Editing a nanobody against a Photobacterium ASCH domain-containing protein

The target is an ASCH domain-containing protein from Photobacterium: MKAFSVVSPWGEKIASGQKTLEIRSWQPETLPMKNIALVQNEIRLTQKGQTDPNGAVVAIVDIVGCKPWIQSESRQAGCDESEFVAGYVAWELGNVRKLNQPVKAMAKRKFYSLSASEVKAVAACEMEASATPKVNNLNR

The starting nanobody, numbered sequentially along the chain, is: QVQLVESGGGLVQAGGSLRLSCAASGFDFDDNNMAWYRQAPGKEREWVAAIVAIDNATKYADSVKGRFTISRDNAKNTVYLQMNSLKPEDTAVYYCYVYIEGPYWGQGTQVTVSA

Predicted structure:
Amino acid sequence: MKAFSVVSPWGEKIASGQKTLEIRSWQPETLPMKNIALVQNEIRLTQKGQTDPNGAVVAIVDIVGCKPWIQSESRQAGCDESEFVAGYVAWELGNVRKLNQPVKAMAKRKFYSLSASEVKAVAACEMEASATPKVNNLNR
Amino acid sequence: QVQLVESGGGLVQAGGSLRLSCAASGFDFDDNNMAWYRQAPGKEREWVAAIVAIDNATKYADSVKGRFTISRDNAKNTVYLQMNSLKPEDTAVYYCYVYIEGPYWGQGTQVTVSA
Repeated sequence: MKAFSVVSPWGEKIASGQKTLEIRSWQPETLPMKNIALVQNEIRLTQKGQTDPNGAVVAIVDIVGCKPWIQSESRQAGCDESEFVAGYVAWELGNVRKLNQPVKAMAKRKFYSLSASEVKAVAACEMEASATPKVNNLNR
Repeated sequence: QVQLVESGGGLVQAGGSLRLSCAASGFDFDDNNMAWYRQAPGKEREWVAAIVAIDNATKYADSVKGRFTISRDNAKNTVYLQMNSLKPEDTAVYYCYVYIEGPYWGQGTQVTVSA
């Protein structure tokens, strides 16, 4: 099971459907990507090899598209419009399935594979489909 | 920790040139787009230029197109802003910027363009 990490609280915002875009400087090699574990962790992982042992799987998501980051869409990404930079991409997230309980996982950079024990623990969790994306006040 | 340190600001006469540098550390520079912002006295901070990590494509605010050039040196973890044909309206604090799941700002460098 492939995974990617986001820093708290943005994983919970994705899991609840409040955040529907993920802003990155890099894009997935292939689309769509289905059944991707969303790991929420405590620190921004900015350097090669950096990890966070305080990660947890909070949802399973699909990455259904990738488009340019558009300043007027920054709220859907949980960003302030003043933070916008041209040239970034927005990953379109869909089919969000929130875990009823977070599953401990090591957070890593970019895409990575969960361990066998982490996959087992995720498979044992009950999941709830998140509502269709809404226009709400997103907090950072 | 992410650090952005600007240098190269100063006082210059209108029509002159300056080159700003931003030394970056604490993140994978090659993987991240870099940008310059500026803030004039009594105004909101505004985007000036950006350079895309993947293909080095450059983007500019209309007010600086043709006068300013953003560039990067991945070997030195440094982004530059070459500012030519400077105008008094370019007077501002210039900030280096990177977005990695959130904003990171430098401390800024003052550029003052005199008539």

All structures and binding outcomes here are computed, and none is measured.

Variant 1. Val52Asp with Glu101Tyr sends computed binding far down from the starting design, our first reference. In CDR3, Glu101 lies against target Val6, Val7 and Arg24 and hydrogen-bonds to the Val7 backbone, while Val52 in CDR2 only grazes target Gly87. The variant has no reliable placement. Tyrosine may fit the Glu101 site poorly, but the new aspartate could also be responsible.

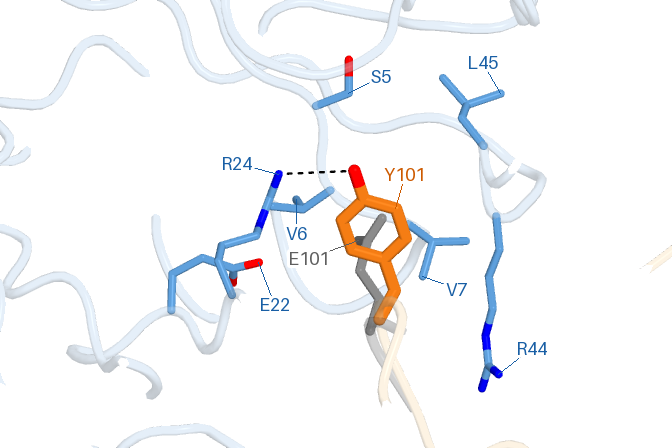
Glu101Tyr near target Val6, Val7, Glu22 and Arg24, with the old side chain gray, the new one orange and target residues blue. Throughout, dashed lines are the polar contacts of just the one model drawn; the text goes by what most predictions agree on, which may be fewer bonds.

Variant 2. With Ile54Val and Val98Trp, predicted affinity rises sharply, and both edits carry into the new reference. CDR2 position 54 has no steady target contact either way. In CDR3, Val98 hardly reaches target Tyr88, whereas Trp98 rests against target Thr46. Binder Ile100 trades its Thr46 contact for a backbone hydrogen bond to target Arg44, and framework Trp47 gains contact with target Phe84. The large ring may reseat the loop, though this pair cannot separate the edits.

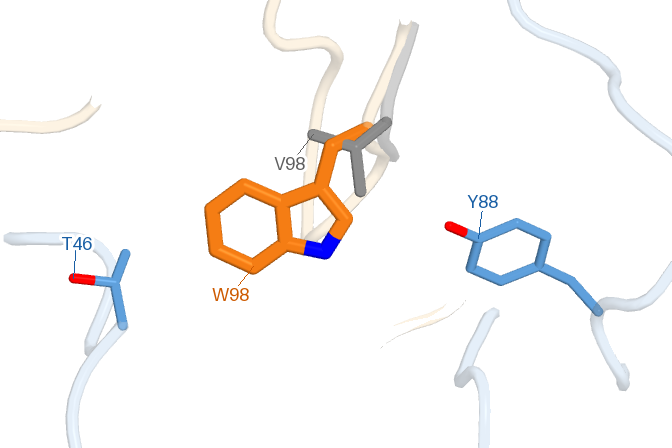
Val98Trp with target Thr46 and Tyr88.

Variant 3. Tyr97Trp plus Ile100Trp ranks far lower than the reference. Tyr97 hydrogen-bonds to the backbone of target Glu83 and leans on Glu83 and Val85, and the Ile100 backbone bonds to target Arg44. No dependable complex emerges. Tryptophan lacks tyrosine's hydroxyl, and two more large rings may crowd CDR3.

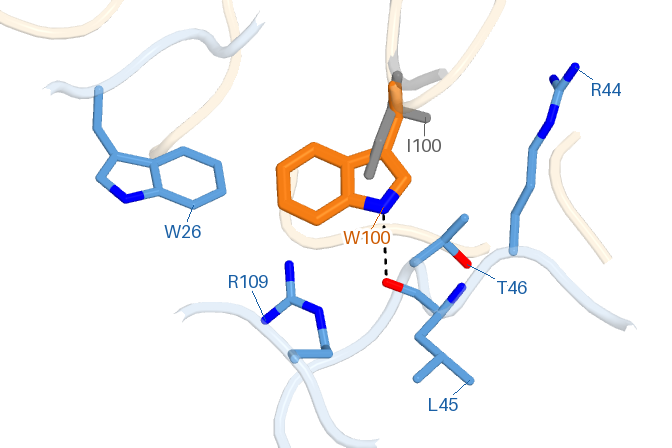
Ile100Trp with target Trp26, Arg44, Leu45, Thr46 and Arg109.

Variant 4. Pro103Gln alone is predicted to be strongly deleterious. This CDR3 proline touches target Glu83, and its backbone hydrogen-bonds to target Arg44. Glutamine keeps the same carbonyl, yet the binding mode becomes uncertain, which suggests that proline's ring helps hold the loop in shape.

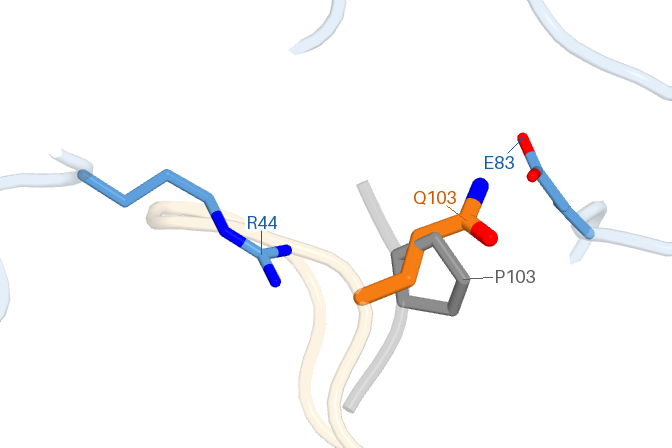
Pro103Gln, overlaid on the earlier design's pose, beside target Arg44 and Glu83.

Variant 5. After Glu101Asp and Gly102Leu, the modelled interaction gets much weaker. Glu101 contacts target Val6, Val7 and Arg44, and the Gly102 backbone bonds to Arg44. The variant finds no convincing position. Aspartate keeps the charge but may fall short of the Val7 backbone, while leucine adds bulk and restricts the backbone angles that glycine allows.

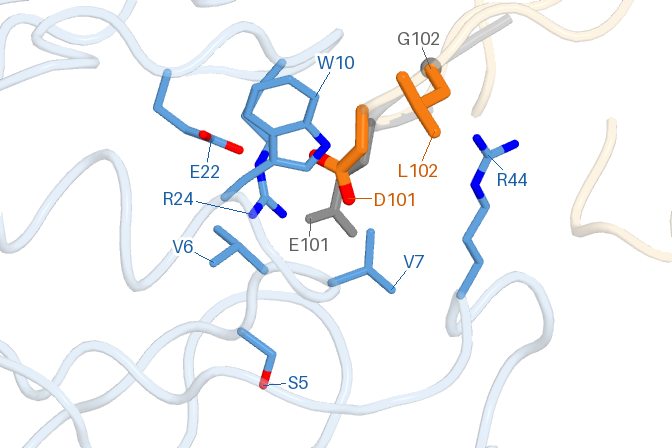
Glu101Asp and Gly102Leu near target Val6, Val7, Glu22 and Arg44.

Variant 6. Asp28Trp with Pro103Asp makes predicted affinity fall steeply. In CDR1, Asp28 forms a salt bridge with target Arg109, lies against target Gln47 and Lys48, and hydrogen-bonds to the backbones of target Thr46 and Lys48. Tryptophan cannot supply that charge, and Asp103 replaces the proline with an acid near target Glu83. Either could explain why the complex no longer settles.

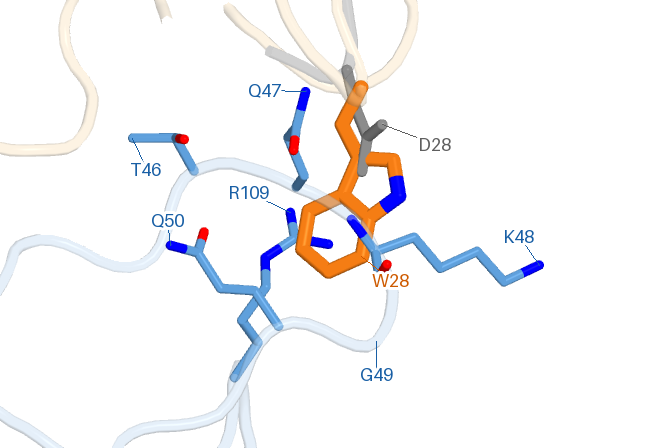
Asp28Trp, overlaid on the earlier design's pose, with target Thr46, Gln47, Lys48 and Arg109.

Variant 7. Computed binding goes down with Tyr97Leu and Tyr99Asp. Tyr99 sits among target Ile23, Trp69, Cys79 and Tyr88, a largely hydrophobic patch suited to an aromatic ring. Asp99 gives these up for a salt bridge with target Arg44, and Leu97 keeps none of Tyr97's contacts with target Glu83 and Val85. Binder Ile100 also loses its bond to Arg44. The new ion pair apparently cannot repay the combined losses.

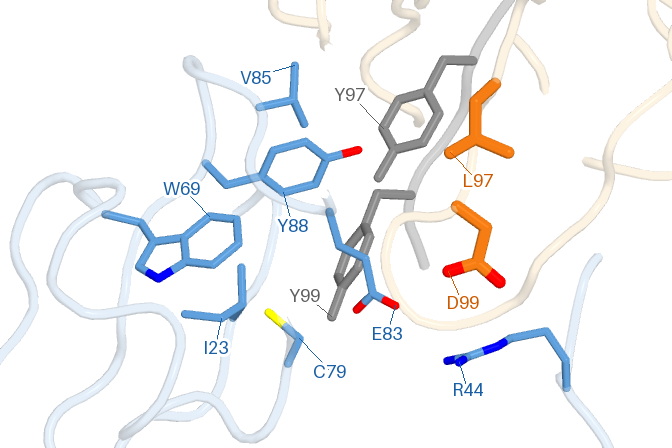
Tyr99Asp and Tyr97Leu with target Ile23, Arg44, Trp69, Cys79, Glu83, Val85 and Tyr88.

Variant 8. Asp28Val by itself ranks much lower, and its placement on the target is unreliable. Valine is similar in size to aspartate but can neither pair with target Arg109 nor accept a hydrogen bond from the target Lys48 backbone. As a lone edit, it points to the importance of the carboxylate.

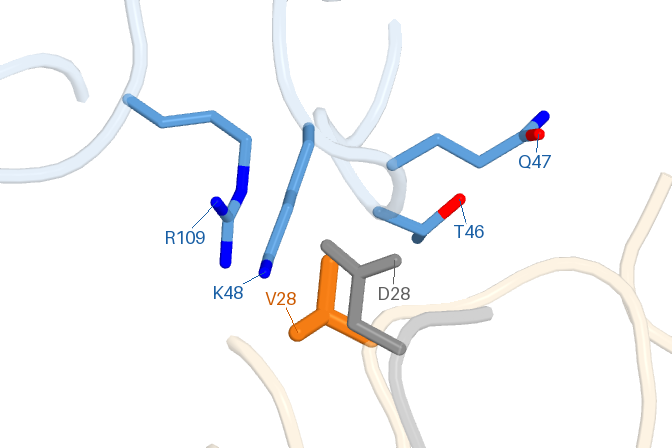
Asp28Val with target Thr46, Gln47, Lys48 and Arg109.

Variant 9. For Pro103Tyr, the modelled interaction gets far weaker. Proline's contacts with target Arg44 and Glu83 give way to an ill-defined complex. An aromatic side chain substitutes no better than glutamine, again suggesting a need for proline's compact, constrained shape.

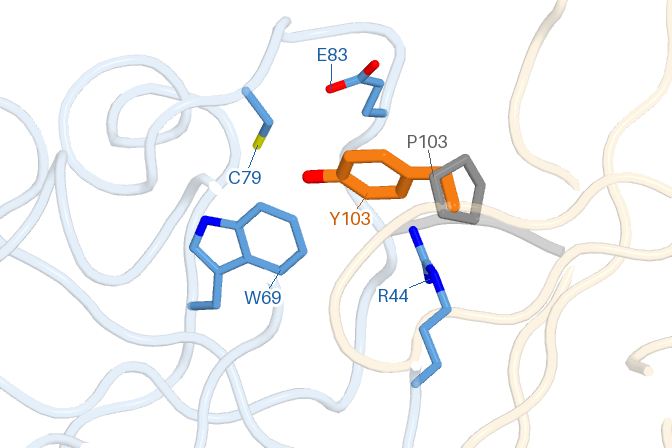
Pro103Tyr with target Arg44, Trp69, Cys79 and Glu83.

Variant 10. Trp98Thr is predicted to be highly deleterious. Threonine leaves target Thr46 and only brushes target Tyr88, as valine did. Binder Ile100 returns to Thr46 and loses its bond to target Arg44, while binder Trp47 loses target Phe84 and Val85. This reversal occurs with Val54 still present, so the tryptophan probably drove the gain in variant 2, by both touching Thr46 and positioning its neighbors.

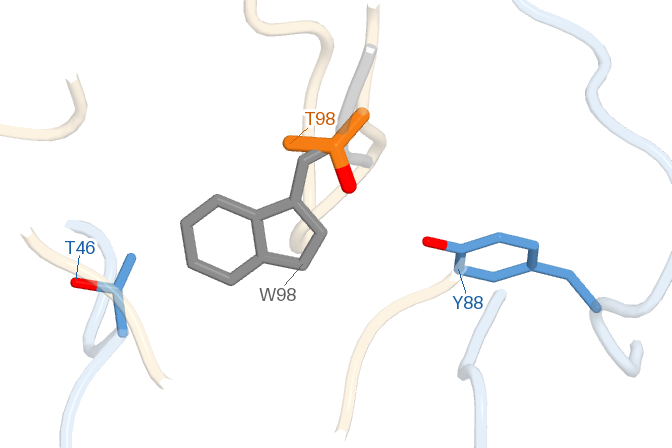
Trp98Thr with target Thr46 and Tyr88.

Variant 11. Glu101Gln together with Pro103Tyr takes computed binding a long way down. Glutamine removes a negative charge near target Glu22 and could in principle still bond to the target Val7 backbone, but no trustworthy arrangement results. Pro103Tyr does that much on its own, so we learn little about glutamine.

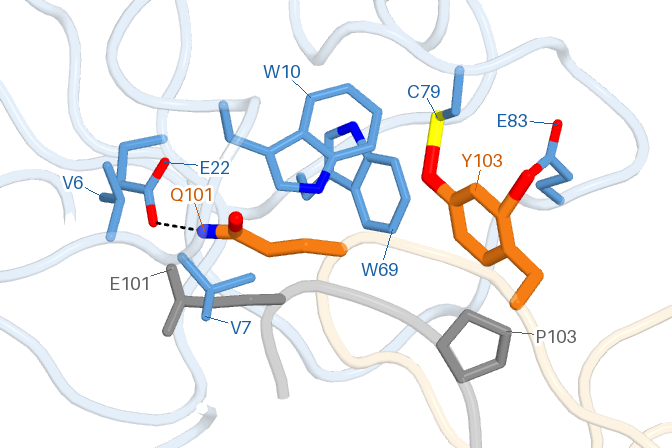
Glu101Gln and Pro103Tyr near target Val6, Val7, Glu22, Trp69 and Glu83.

Variant 12. Thr58Glu is predicted to be beneficial, and this variant becomes the reference. Neither threonine nor glutamate at this CDR2 position makes steady contact with the target, so the contacts do not explain the gain.

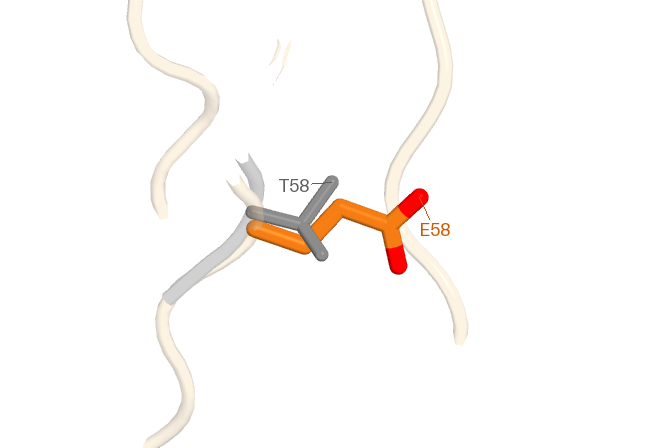
Thr58Glu, with no target residue close enough to be drawn.

Variant 13. Predicted affinity falls heavily with Asp28Asn and Gly102Tyr, and the docking is uncertain. Asparagine keeps aspartate's shape and some hydrogen bonding but cannot form the salt bridge with target Arg109. Tyrosine puts a large ring where the glycine backbone meets target Arg44. Both are plausible causes.

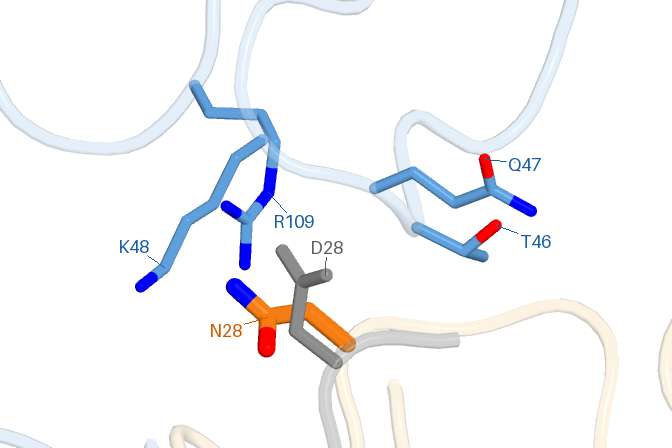
Asp28Asn with target Thr46, Gln47, Lys48 and Arg109.

Variant 14. Asn33Leu alone makes the modelled interaction much weaker. In CDR1, Asn33 hydrogen-bonds to the backbone of target Gly87 and lies against target Tyr88. Leucine has comparable bulk but no polar group, and the nanobody no longer has a clear resting place. The amide's hydrogen bond is probably what is missing.

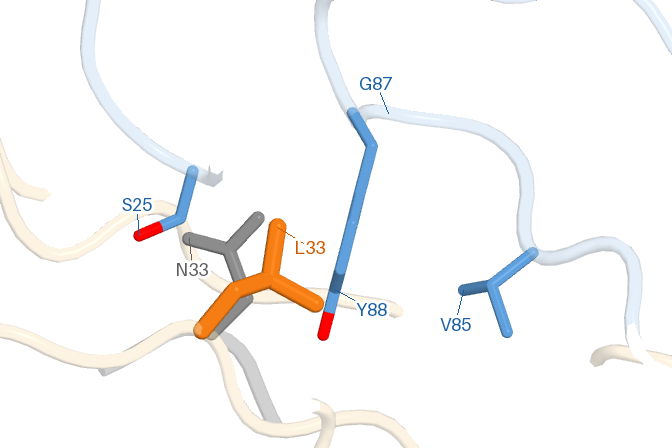
Asn33Leu with target Ser25, Val85, Gly87 and Tyr88.

Variant 15. Lys59Asp with Tyr104Pro ranks well below the reference, with no credible bound arrangement. Lys59 in CDR2 lies along target Ala86 and Gly87, and Tyr104 in CDR3 rests on target Arg44. Aspartate is shorter and reverses the charge, while proline removes the aromatic face and constrains the backbone. Their effects cannot be separated.

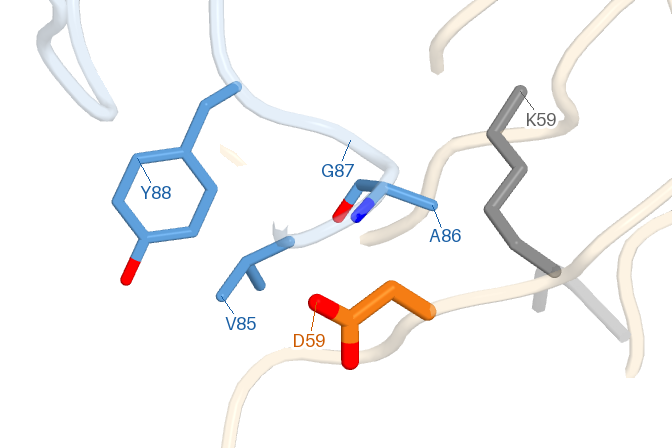
Lys59Asp with target Val85, Ala86, Gly87 and Tyr88.

Variant 16. With Gly26Gln and Phe27Tyr, computed binding goes down sharply. In CDR1, Gly26 only skims target Thr46 and Gln47, while Phe27 presses on Thr46. The variant cannot be placed with confidence. Losing glycine's flexibility or adding a hydroxyl may disturb the loop that presents binder Asp28.

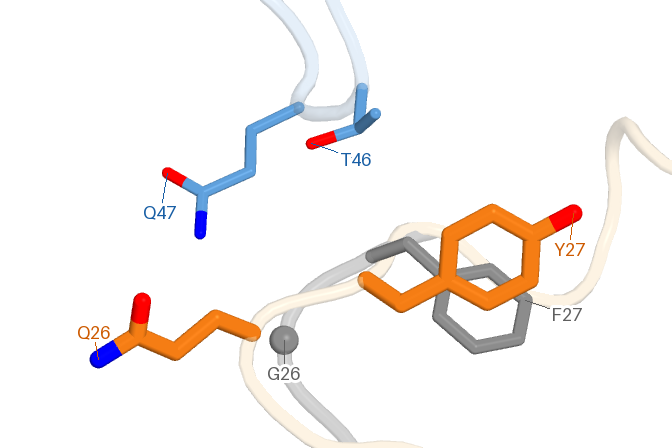
Phe27Tyr and Gly26Gln with target Thr46 and Gln47.

The best design overall is variant 12, which carries Ile54Val, Thr58Glu and Val98Trp. It has a confidently modelled interface and ranks far higher than the start.

Its sequence is: QVQLVESGGGLVQAGGSLRLSCAASGFDFDDNNMAWYRQAPGKEREWVAAIVAVDNAEKYADSVKGRFTISRDNAKNTVYLQMNSLKPEDTAVYYCYWYIEGPYWGQGTQVTVSA

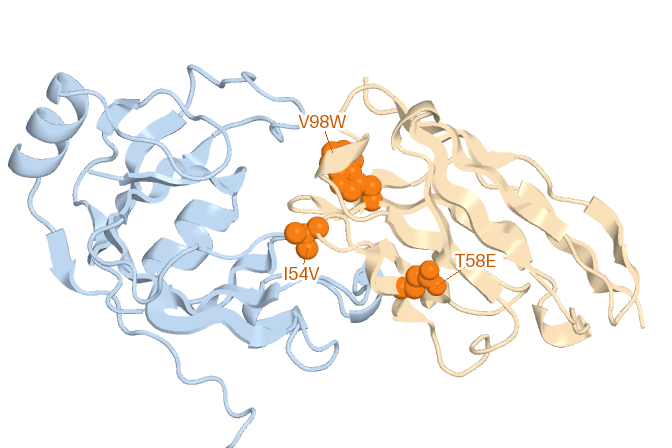
The final complex, with the target pale blue, the binder pale orange and side chains that differ from the start as orange spheres.

For this target, the predictions favor a large aromatic at binder position 98 against target Thr46, an aspartate at 28 facing target Arg109 and the Lys48 backbone, an asparagine at 33 bonding to target Gly87, and a proline at 103 in the stretch of backbone that holds target Arg44. Each is supported by a single edit. So is glutamate at 58, though for no evident reason.

With less certainty, because they change only in pairs, the predictions favor keeping binder Tyr99 in the target's hydrophobic patch around Trp69 and Tyr88, binder Tyr97 against target Glu83 and Val85, and binder Glu101 reaching the target Val7 backbone. The same goes for binder Gly26, Phe27, Val52, Lys59, Ile100, Gly102 and Tyr104. They argue against shrinking position 98, replacing the polar groups at 28 and 33 with hydrocarbon, swapping out Pro103, and trading both CDR3 tyrosines at 97 and 99 for a salt bridge.